# Binding determinants on a Bacillaceae PilZ domain protein

The surface covered by the binder combined several β-strands with their adjoining loops, presenting a nonpolar patch, exposed backbone and a scattering of basic side chains. It belonged to a PilZ domain-containing protein from Bacillaceae, possibly represented here by a single domain, and the binder was a largely helical, 80-residue miniprotein.

Target sequence: MGDEKNRLMWLGLYRTRHFVVGGMTILQVNGREVATGSTKVYMEELNMEKLRFISRVQIPEDSKVLLGLSFMVADQLLQFKANILGVQANVKKRRYTYLVEFIIENDSDRQSLLTFVNKIQLANKQKKLRSVTQIAVEVE

Starting binder sequence: QINFSDIFNELAKSPEFMKLLTQFAEDEDEEARKKLKSMVKKAIQEQGGLSEDEQESLIEFIIFLFAGFFAEEEDEEEEQ

Modelled complex:
Amino acid sequence: MGDEKNRLMWLGLYRTRHFVVGGMTILQVNGREVATGSTKVYMEELNMEKLRFISRVQIPEDSKVLLGLSFMVADQLLQFKANILGVQANVKKRRYTYLVEFIIENDSDRQSLLTFVNKIQLANKQKKLRSVTQIAVEVE
Amino acid sequence: QINFSDIFNELAKSPEFMKLLTQFAEDEDEEARKKLKSMVKKAIQEQGGLSEDEQESLIEFIIFLFAGFFAEEEDEEEEQ
């Protein structure tokens, strides 16, 4: 009942037809601040609350992490903190698909995300998404 | 704050560490994992201020992070 993220919500989500490439840093592990480098992630789907992306990095399931995510879209830097909601391992490809929830700290962050989501929604209604994003294409 | 770069710089001086990390990244070899855990634990202990449970969590995290880097290299070698 409170979990209305089912098929209708996902139908309202806009897949990027090409993965949007971004960066992930890990800001905390089990409440402790850490300093890591950035690793590439590939955005798959999003809405105003959640993001699904692919990483080559396995995060141990019993670790509580705070993620920092960044994407560059049309000269706009999008930066968000996020909590992990779930993970799916693709054993054949050694890929880890994460579902995260955004932590929005201010209205500016919220507006930036809304602008990005709206651009994807508009492009999907008119034509395919090919003119909105540049990404590594999942072949085959 | 725990600086993973300092930990990696120190461990990367050891050819044994790099060999074990490669073996773990390619095969998830359990013996390599055990040896890696021991080496990483010592490096984390030198930073201080962590409980044994916290150390155990960071050891696994560091190892998996590095294994992810090697998997990214495989992607770059994909043929067209």

At the outset, the binder's N-terminus lay along target residues Glu33 to Thr36. Its fourth helix ran from the target's Arg32, across a patch formed by Ile26, Val29, Val57, Ile59, Pro60 and Val65, to Arg56, while its second helix reached Arg94.

All structures, and all gains or losses in binding, were computed rather than measured. Each trial introduced substitutions into the best binder so far, termed the parent sequence, and was compared with it.

## The binder's N-terminus and its charged contacts

Trial 1 combined Phe4→Arg with Asp75→Gln. Phe4 had rested against the target's Val34 and Thr36, with a backbone hydrogen bond to Ala35, and Asp75 had formed a salt bridge with Arg56. Predicted affinity decreased sharply, and no reliable binding mode emerged. Placing a charge on a nonpolar contact and removing an ion pair were both plausible causes.

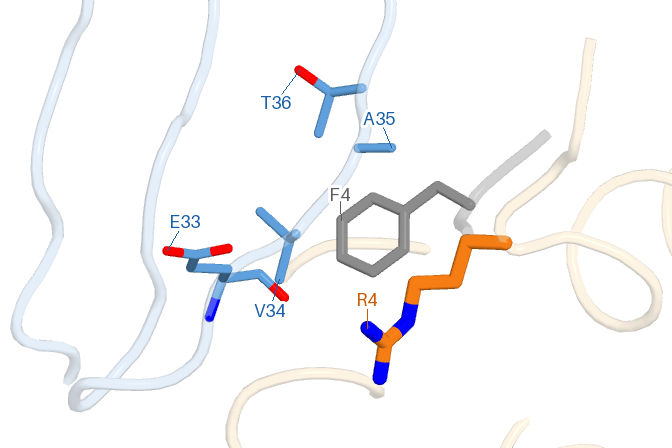
Phe4→Arg beside target residues Glu33 to Thr36, with the old side chain in gray, the new one in orange and the target's residues in blue. Dashes in these pictures mark polar contacts in a single prediction; the discussion ignores those that don't recur across predictions.

In trial 2, Leu50→Phe and Glu54→Gln altered two partners of the target's Arg32, which leucine had packed against and glutamate had paired with. The variant scored far below the parent sequence and could not be placed with confidence. A rigid ring may have fitted poorly at position 50, although the simultaneous loss of charge confounded that reading.

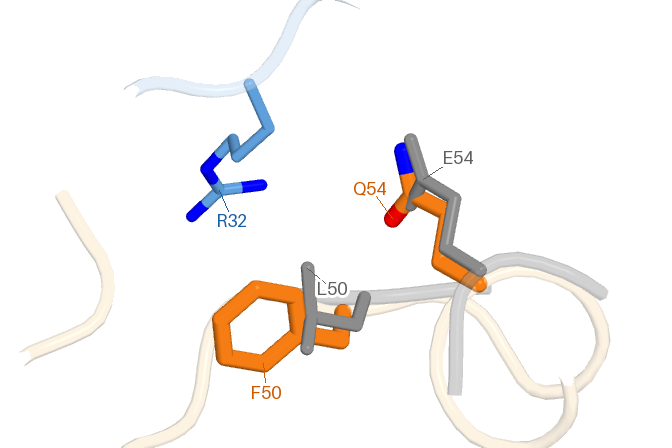
Leu50→Phe and Glu54→Gln near the target's Arg32.

Trial 3 introduced Phe61→Tyr and Glu72→Asn. Phe61 had sat among the target's Ile26, Ile59, Pro60 and Val65, while Glu72 had hydrogen-bonded to Thr39 and touched Arg56. The modelled interface deteriorated severely, leaving the pose uncertain. Burying a hydroxyl among nonpolar groups is generally costly, and the shorter asparagine may also have fallen short of its partners.

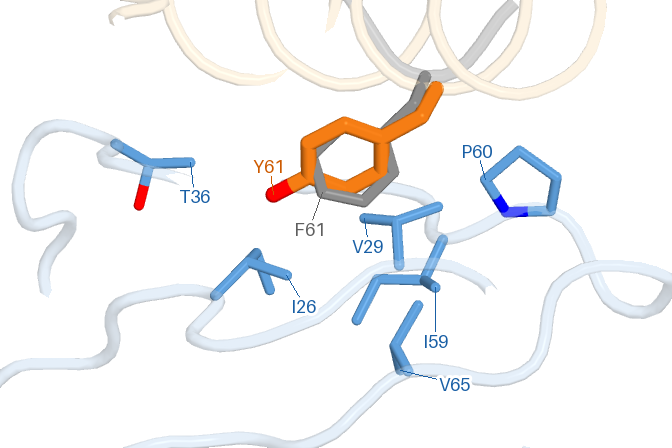
Phe61→Tyr among target residues Ile26, Val29, Ile59, Pro60 and Val65.

Trial 4 comprised Gln1→Glu, Ile2→Thr and Ala25→Asp. Gln1 had lain along the target's Glu33 to Ala35, Ile2 had touched Arg32 and made backbone hydrogen bonds with Glu33 and Ala35, and the backbone of Ala25 had bonded to Arg94. By the score, the result was greatly inferior. No dependable complex was obtained, so repulsion from Glu33 and weaker packing at position 2 remained conjectures.

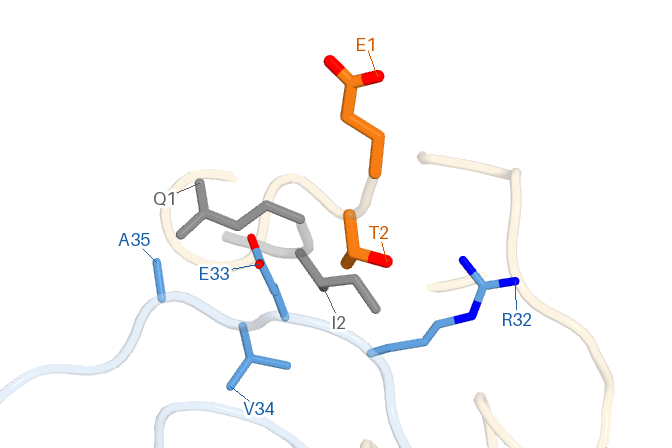
Gln1→Glu and Ile2→Thr alongside target residues Arg32 to Ala35.

Trial 5 paired Gln1→Arg, at the contact with target residues Glu33 to Ala35, with Glu54→His, at the salt bridge to Arg32. Predicted affinity decreased, again without a trustworthy pose. Arginine might have been expected to complement Glu33, but any such benefit did not carry the pair, and the cause was unresolved.

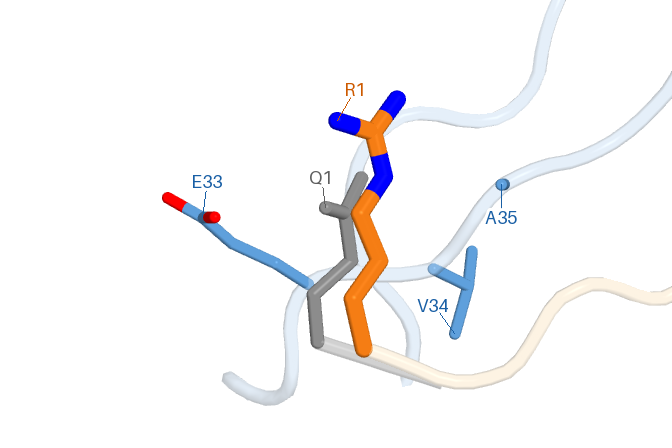
Gln1→Arg beside the target's Glu33, Val34 and Ala35.

## The target's Thr36–Tyr42 segment and the nonpolar patch

Trial 6 made the substitutions Ser5→Tyr and Glu72→Gln. Serine had only grazed the target's Ala35, whereas glutamate had contacted Thr39 and Arg56. The modelled interface improved greatly, and this variant became the parent sequence. Tyr5 covered the target's Thr36 and Gly37, while Gln72 packed against Lys40 and Arg56 and hydrogen-bonded to Tyr42. A broad ring suits the flat surface offered by glycine, and glutamine keeps the reach of glutamate while adding a hydrogen-bond donor. Either could have accounted for the gain.

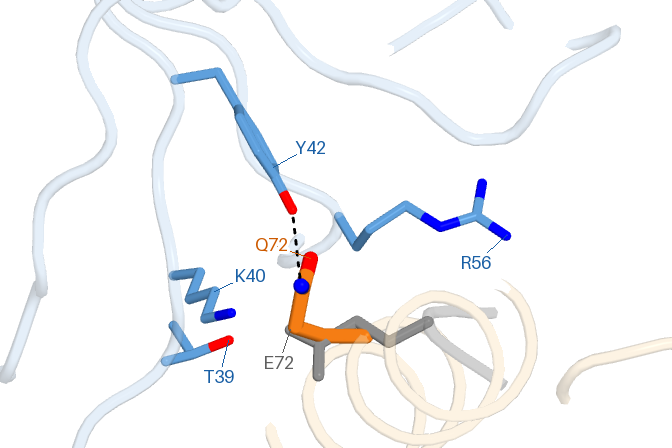
Glu72→Gln among the target's Thr39, Lys40, Tyr42 and Arg56.

Trial 7 brought together Gly49→Thr, Glu54→Phe and Phe64→Arg. Gly49 had brushed the target's Arg32, Glu54 had paired with it, and Phe64 had lain on Gln58 and Pro60. The variant scored level with the parent sequence, which was retained. Thr49 made no stable contact, and Phe54 packed against Arg32 as binder Leu50 lost its hold there. Arg64 hydrogen-bonded to the target's Gln58 but approached the like-charged Arg94. The salt bridge at position 54 was thus dispensable in this setting, perhaps because a ring can also associate with arginine.

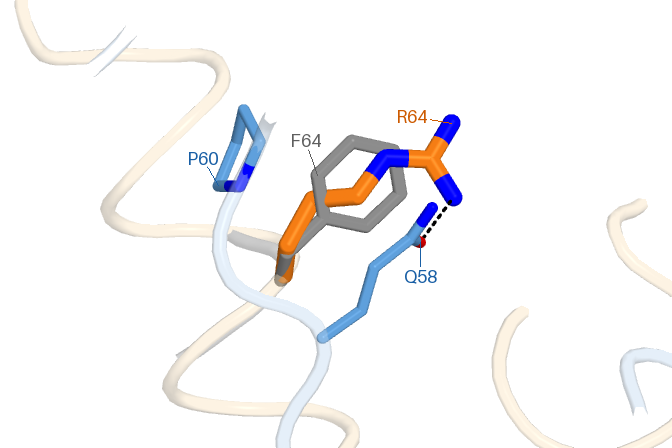
Phe64→Arg near the target's Gln58 and Pro60.

In trial 8, Phe4→Ile changed the residue resting on the target's Val34 and Thr36, and Asp6→Ala changed one with no lasting contact. Predicted affinity was essentially unchanged, and neither was kept. Ile4 reproduced the packing and the backbone bond to Ala35, although binder Phe61 lost some contacts. Position 4 appeared to need nonpolar bulk more than aromaticity.

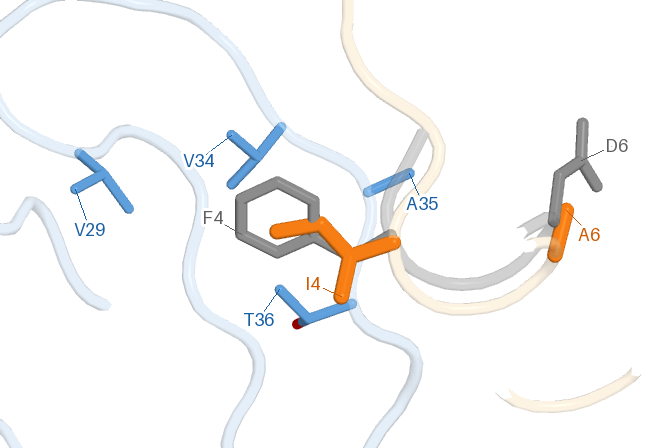
Phe4→Ile and Asp6→Ala, shown with the target's Val29, Val34, Ala35 and Thr36.

Trial 9 introduced Leu58→Met, Glu60→Lys and Phe69→Gln. Leu58 had touched the target's Val29, Glu60 had lacked a steady partner, and Phe69 had covered Gly37 to Thr39 and Val57. The variant scored above the parent sequence and replaced it. Met58 stayed on Val29, Lys60 packed against the target's Pro60 and formed a salt bridge with Asp62, and Gln69 hydrogen-bonded to Thr39. Binder Ser57 also gained a bond to the target's Asn30. The charge reversal offered an appealing explanation, but its contribution was not isolated.

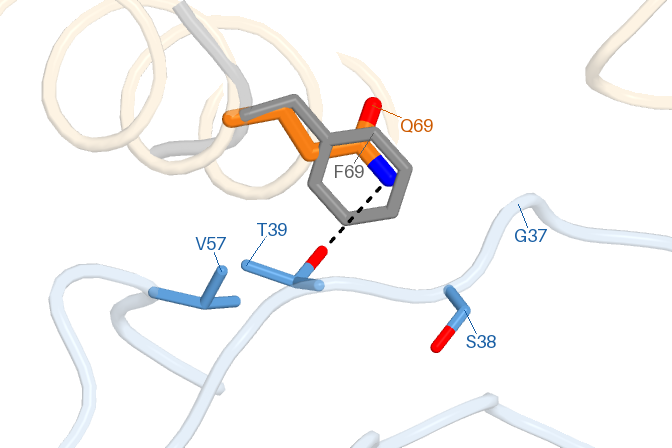
Phe69→Gln beside the target's Gly37, Ser38, Thr39 and Val57.

## The rim at target Arg32, Arg56 and Arg94

Trial 10 tested Gln1→Pro, beside target residues Glu33 to Ala35, and Gly49→Lys, where the backbone was bonded to Arg32. The modelled interface held steady, and the parent sequence stood. Pro1 still touched Glu33 and Val34, and Lys49 preserved the hydrogen bond, probably because a main-chain contact asks little of the side chain.

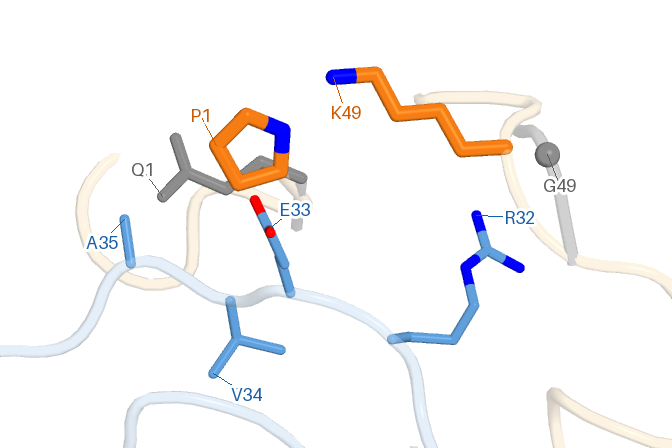
Gln1→Pro and Gly49→Lys near target residues Arg32 to Ala35.

Trial 11 combined Met58→Leu, on the target's Val29, with Ala71→Val, against Arg56, and Asp75→Asn, at a residue by then paired with both Arg56 and Arg95. Predicted affinity decreased steeply, and the binder had no well-defined placement. Since leucine had served at position 58 in earlier parents, the lost charge or crowding by the branched valine seemed likelier causes.

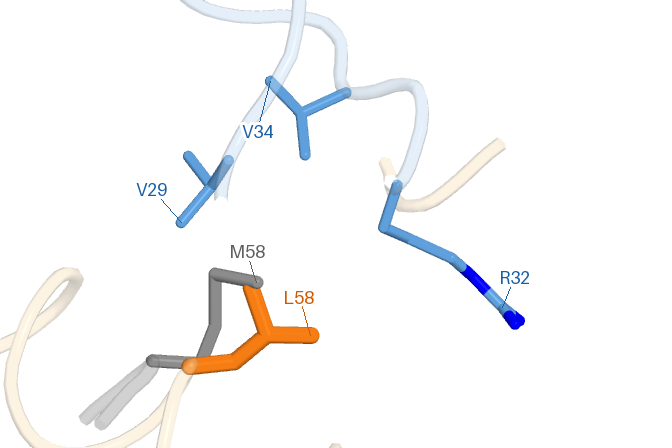
Met58→Leu near the target's Val29, Arg32 and Val34.

Trial 12 consisted of Phe24→Gln, Gln69→Asn and Asp75→Gln. The original residues had supplied, respectively, a backbone bond to the target's Arg94, a hydrogen bond to Thr39, and salt bridges to Arg56 and Arg95. This combination was far inferior by the score. None of the replacements maintained contact, and binder Ala25 and Leu65 also lost partners. Shortening one polar side chain, neutralizing another and possibly disturbing the second helix may together have loosened the interface.

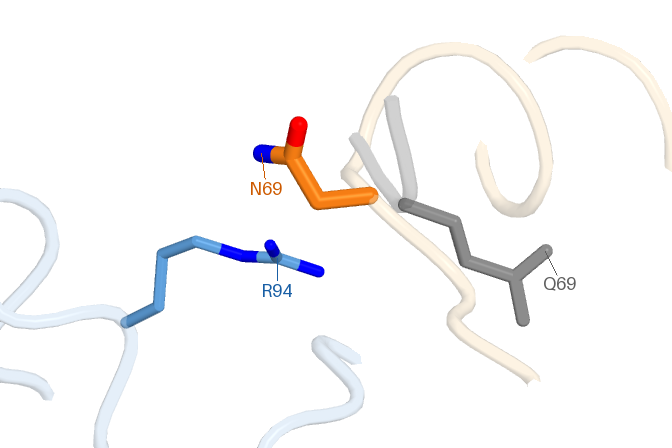
Gln69→Asn, shown with the target's Arg94.

In trial 13, Gly49→Pro accompanied Phe61→Val and Phe64→Lys. Gly49 had bonded to the target's Arg32, Phe61 had contacted Ile26, Val29, Ile59, Pro60 and Val65, and Phe64 had covered Gln58 and Pro60. Predicted affinity hardly moved, so the parent sequence was kept. Pro49 only skimmed Arg32, and Val61 reached just Val29 and Pro60, while Lys64 retained its packing and added a hydrogen bond to Gln58. Binder Leu65 gained contact with the target's Ile26, perhaps compensating for the smaller valine.

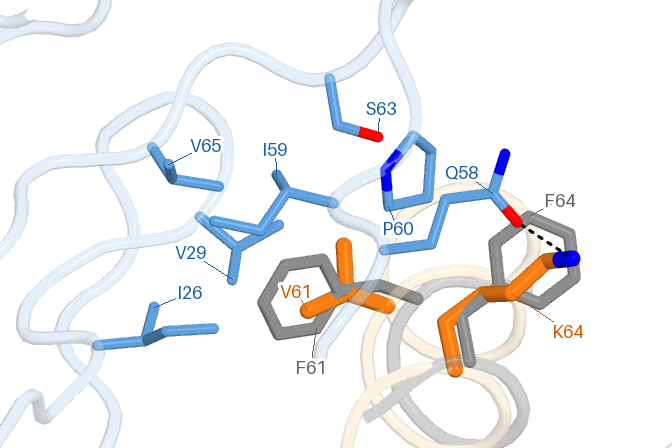
Phe61→Val and Phe64→Lys against the target's Ile26, Val29, Gln58, Ile59, Pro60 and Val65.

Trial 14 introduced Ala25→Tyr, Lys60→Glu and Glu76→Trp. Ala25 had made a backbone bond to the target's Arg94, Lys60 had engaged Pro60 and Asp62, and Glu76 had touched Lys40. The modelled interface deteriorated markedly. Tyr25 added packing on Arg94, and Trp76 met Tyr42 and Ile54 to Arg56, but Glu60 found no partner and binder Tyr5 left the target's Thr36 and Gly37. The large rings may have gained local contacts by displacing established ones, compounding the loss of the Asp62 salt bridge.

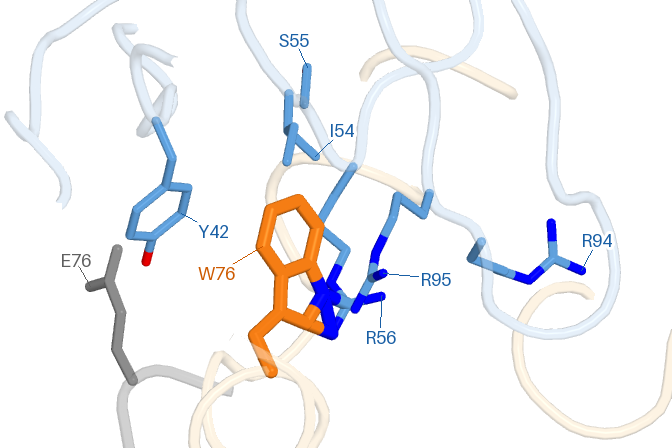
Glu76→Trp near the target's Tyr42, Ile54, Ser55 and Arg56.

## The fourth helix and neighbouring loops

Trial 15 comprised Ser57→Val, Glu76→Ile and Glu79→Arg. These positions had hydrogen-bonded to the target's Asn30, packed against Lys40 and grazed Tyr42, respectively. The variant scored on a par with the parent sequence and was not adopted. Val57 of the binder made only glancing contacts. Ile76 settled against the target's Tyr42, Ile54, Arg56 and Arg95, and Arg79 hydrogen-bonded to Thr16, His18 and Glu44, though close to the positive Arg15. These gains were apparently offset, since binder Gln69 and Gln72 lost their bonds to Thr39 and Tyr42.

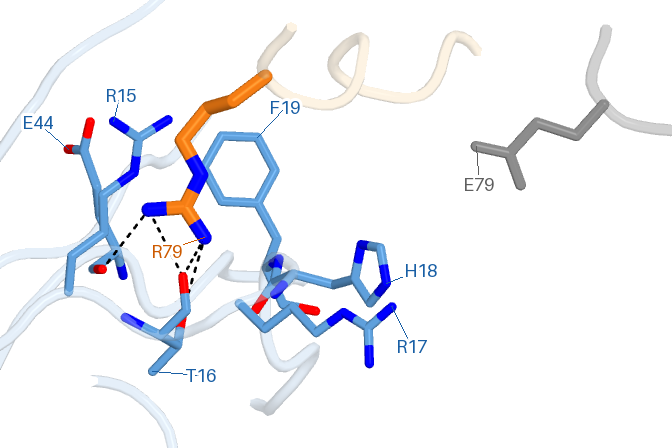
Glu79→Arg beside target residues Arg15 to Phe19 and Glu44.

Trial 16 joined Phe61→Tyr, in the target's nonpolar patch, to Asp75→Ala, at the salt bridges with Arg56 and Arg95. It scored far below the parent sequence and yielded no credible pose. Both a buried hydroxyl and a missing carboxylate had accompanied earlier losses, so either could have been responsible.

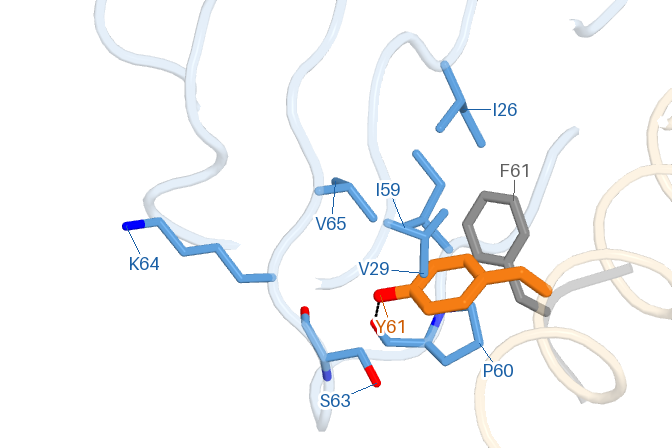
Phe61→Tyr among the target's Ile26, Val29, Ile59, Pro60 and Val65.

Trial 17 made the substitutions Tyr5→Phe, over the target's Thr36 and Gly37, Glu54→Asp, opposite Arg32, and Phe61→Met, in the nonpolar patch. The result was equivalent by the score, leaving the parent sequence in place. Phe5 kept its packing and added Ala35, Asp54 kept the salt bridge, and Met61 retained every partner except Val65. Conserving chemical character seemed sufficient, and the hydroxyl of Tyr5 appeared unnecessary.

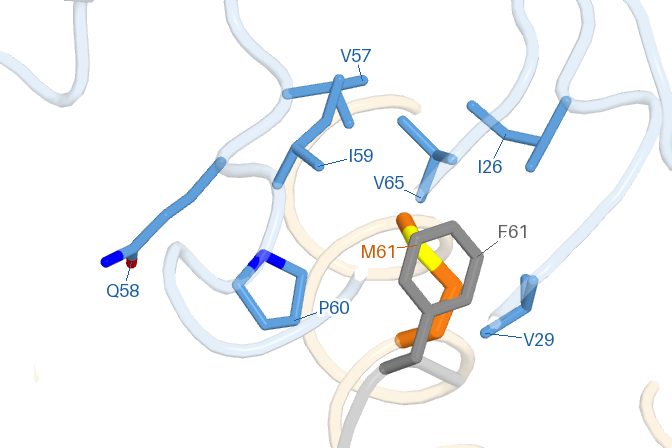
Phe61→Met against the target's Ile26, Val29, Ile59, Pro60 and Val65.

In trial 18, Leu50→Tyr and Glu54→Tyr replaced two partners of the target's Arg32, while Ala67→Glu altered a marginal contact with Arg94. Predicted affinity decreased substantially, and the binding mode became uncertain. Because position 54 had accepted phenylalanine, and an aromatic residue at position 50 had already accompanied a large loss, crowding at position 50 was a reasonable but unproven explanation.

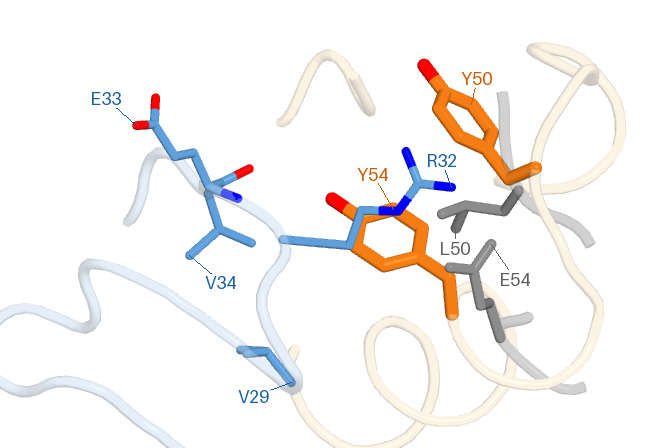
Leu50→Tyr and Glu54→Tyr near the target's Val29, Arg32, Glu33 and Val34.

Trial 19 combined Glu28→Ala, Gly49→Ala and Lys60→His. Glu28 had formed a salt bridge with the target's Arg94, Gly49 a backbone bond with Arg32, and Lys60 a salt bridge with Asp62. The modelled interface deteriorated considerably. Both alanines were left scarcely in contact, His60 kept only its packing on the target's Pro60, and binder Ser57 lost its bond to Asn30. Since position 49 had accommodated several other residues, the loss of two ion pairs was the likelier cause.

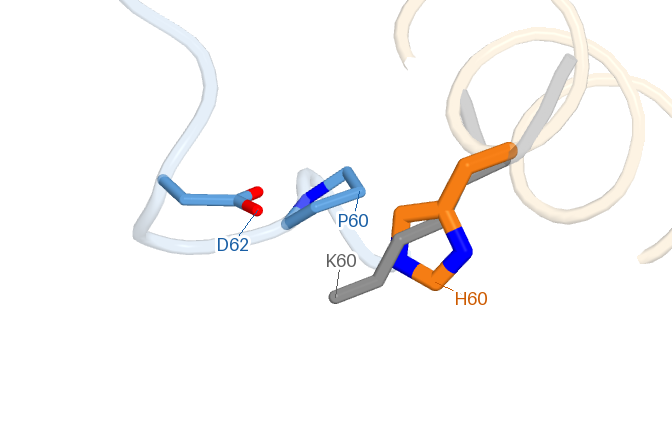
Lys60→His beside the target's Pro60 and Asp62.

## Requirements of the target surface

The best design overall was that of trial 9, carrying Ser5→Tyr, Leu58→Met, Glu60→Lys, Phe69→Gln and Glu72→Gln. It scored far above the starting binder, and its interface was predicted with confidence.

Final binder sequence: QINFYDIFNELAKSPEFMKLLTQFAEDEDEEARKKLKSMVKKAIQEQGGLSEDEQESMIKFIIFLFAGQFAQEEDEEEEQ

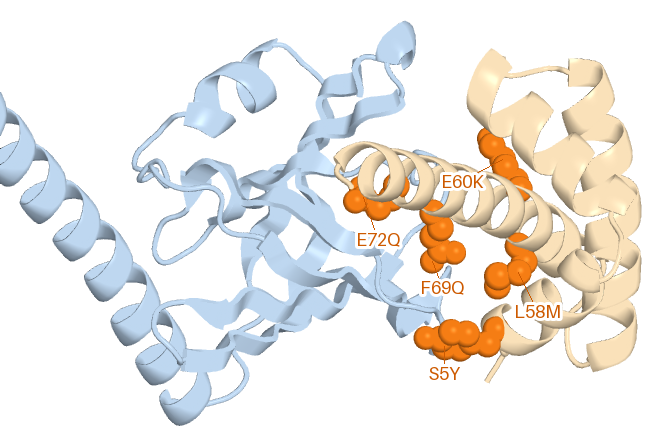
The final complex, with the target in pale blue, the binder in pale orange and the side chains that differ from the start as orange spheres.

Because substitutions were always made in groups, individual preferences remained inferences. The predictions favored an N-terminus whose backbone paired with the target's Glu33 and Ala35, with a hydrophobic residue at binder position 4 and an aromatic ring at position 5 over Thr36 and Gly37. The nonpolar patch was suited by methionine or leucine at binder position 58 and by phenylalanine, methionine or valine at position 61.

Around this core, the predictions favored complementary charges: binder Asp75 against the target's Arg56 and Arg95, Glu28 against Arg94, and Lys60 against Asp62. Glutamines at binder positions 69 and 72 had the reach to bond with the target's Thr39 and Tyr42. The target's Arg32 was served by Leu50 together with an acid at position 54, although phenylalanine was also tolerated at the latter. Binder positions 49 and 64 were comparatively permissive.

The variants that fared worst in the predictions argued against arginine at binder position 4, aromatic residues at 50, tyrosine at 61, shortening 69 or 72 to asparagine, and removing the charges at 28, 60 or 75. Extra contacts near the binder's C-terminus brought no predicted benefit when established ones were lost alongside them.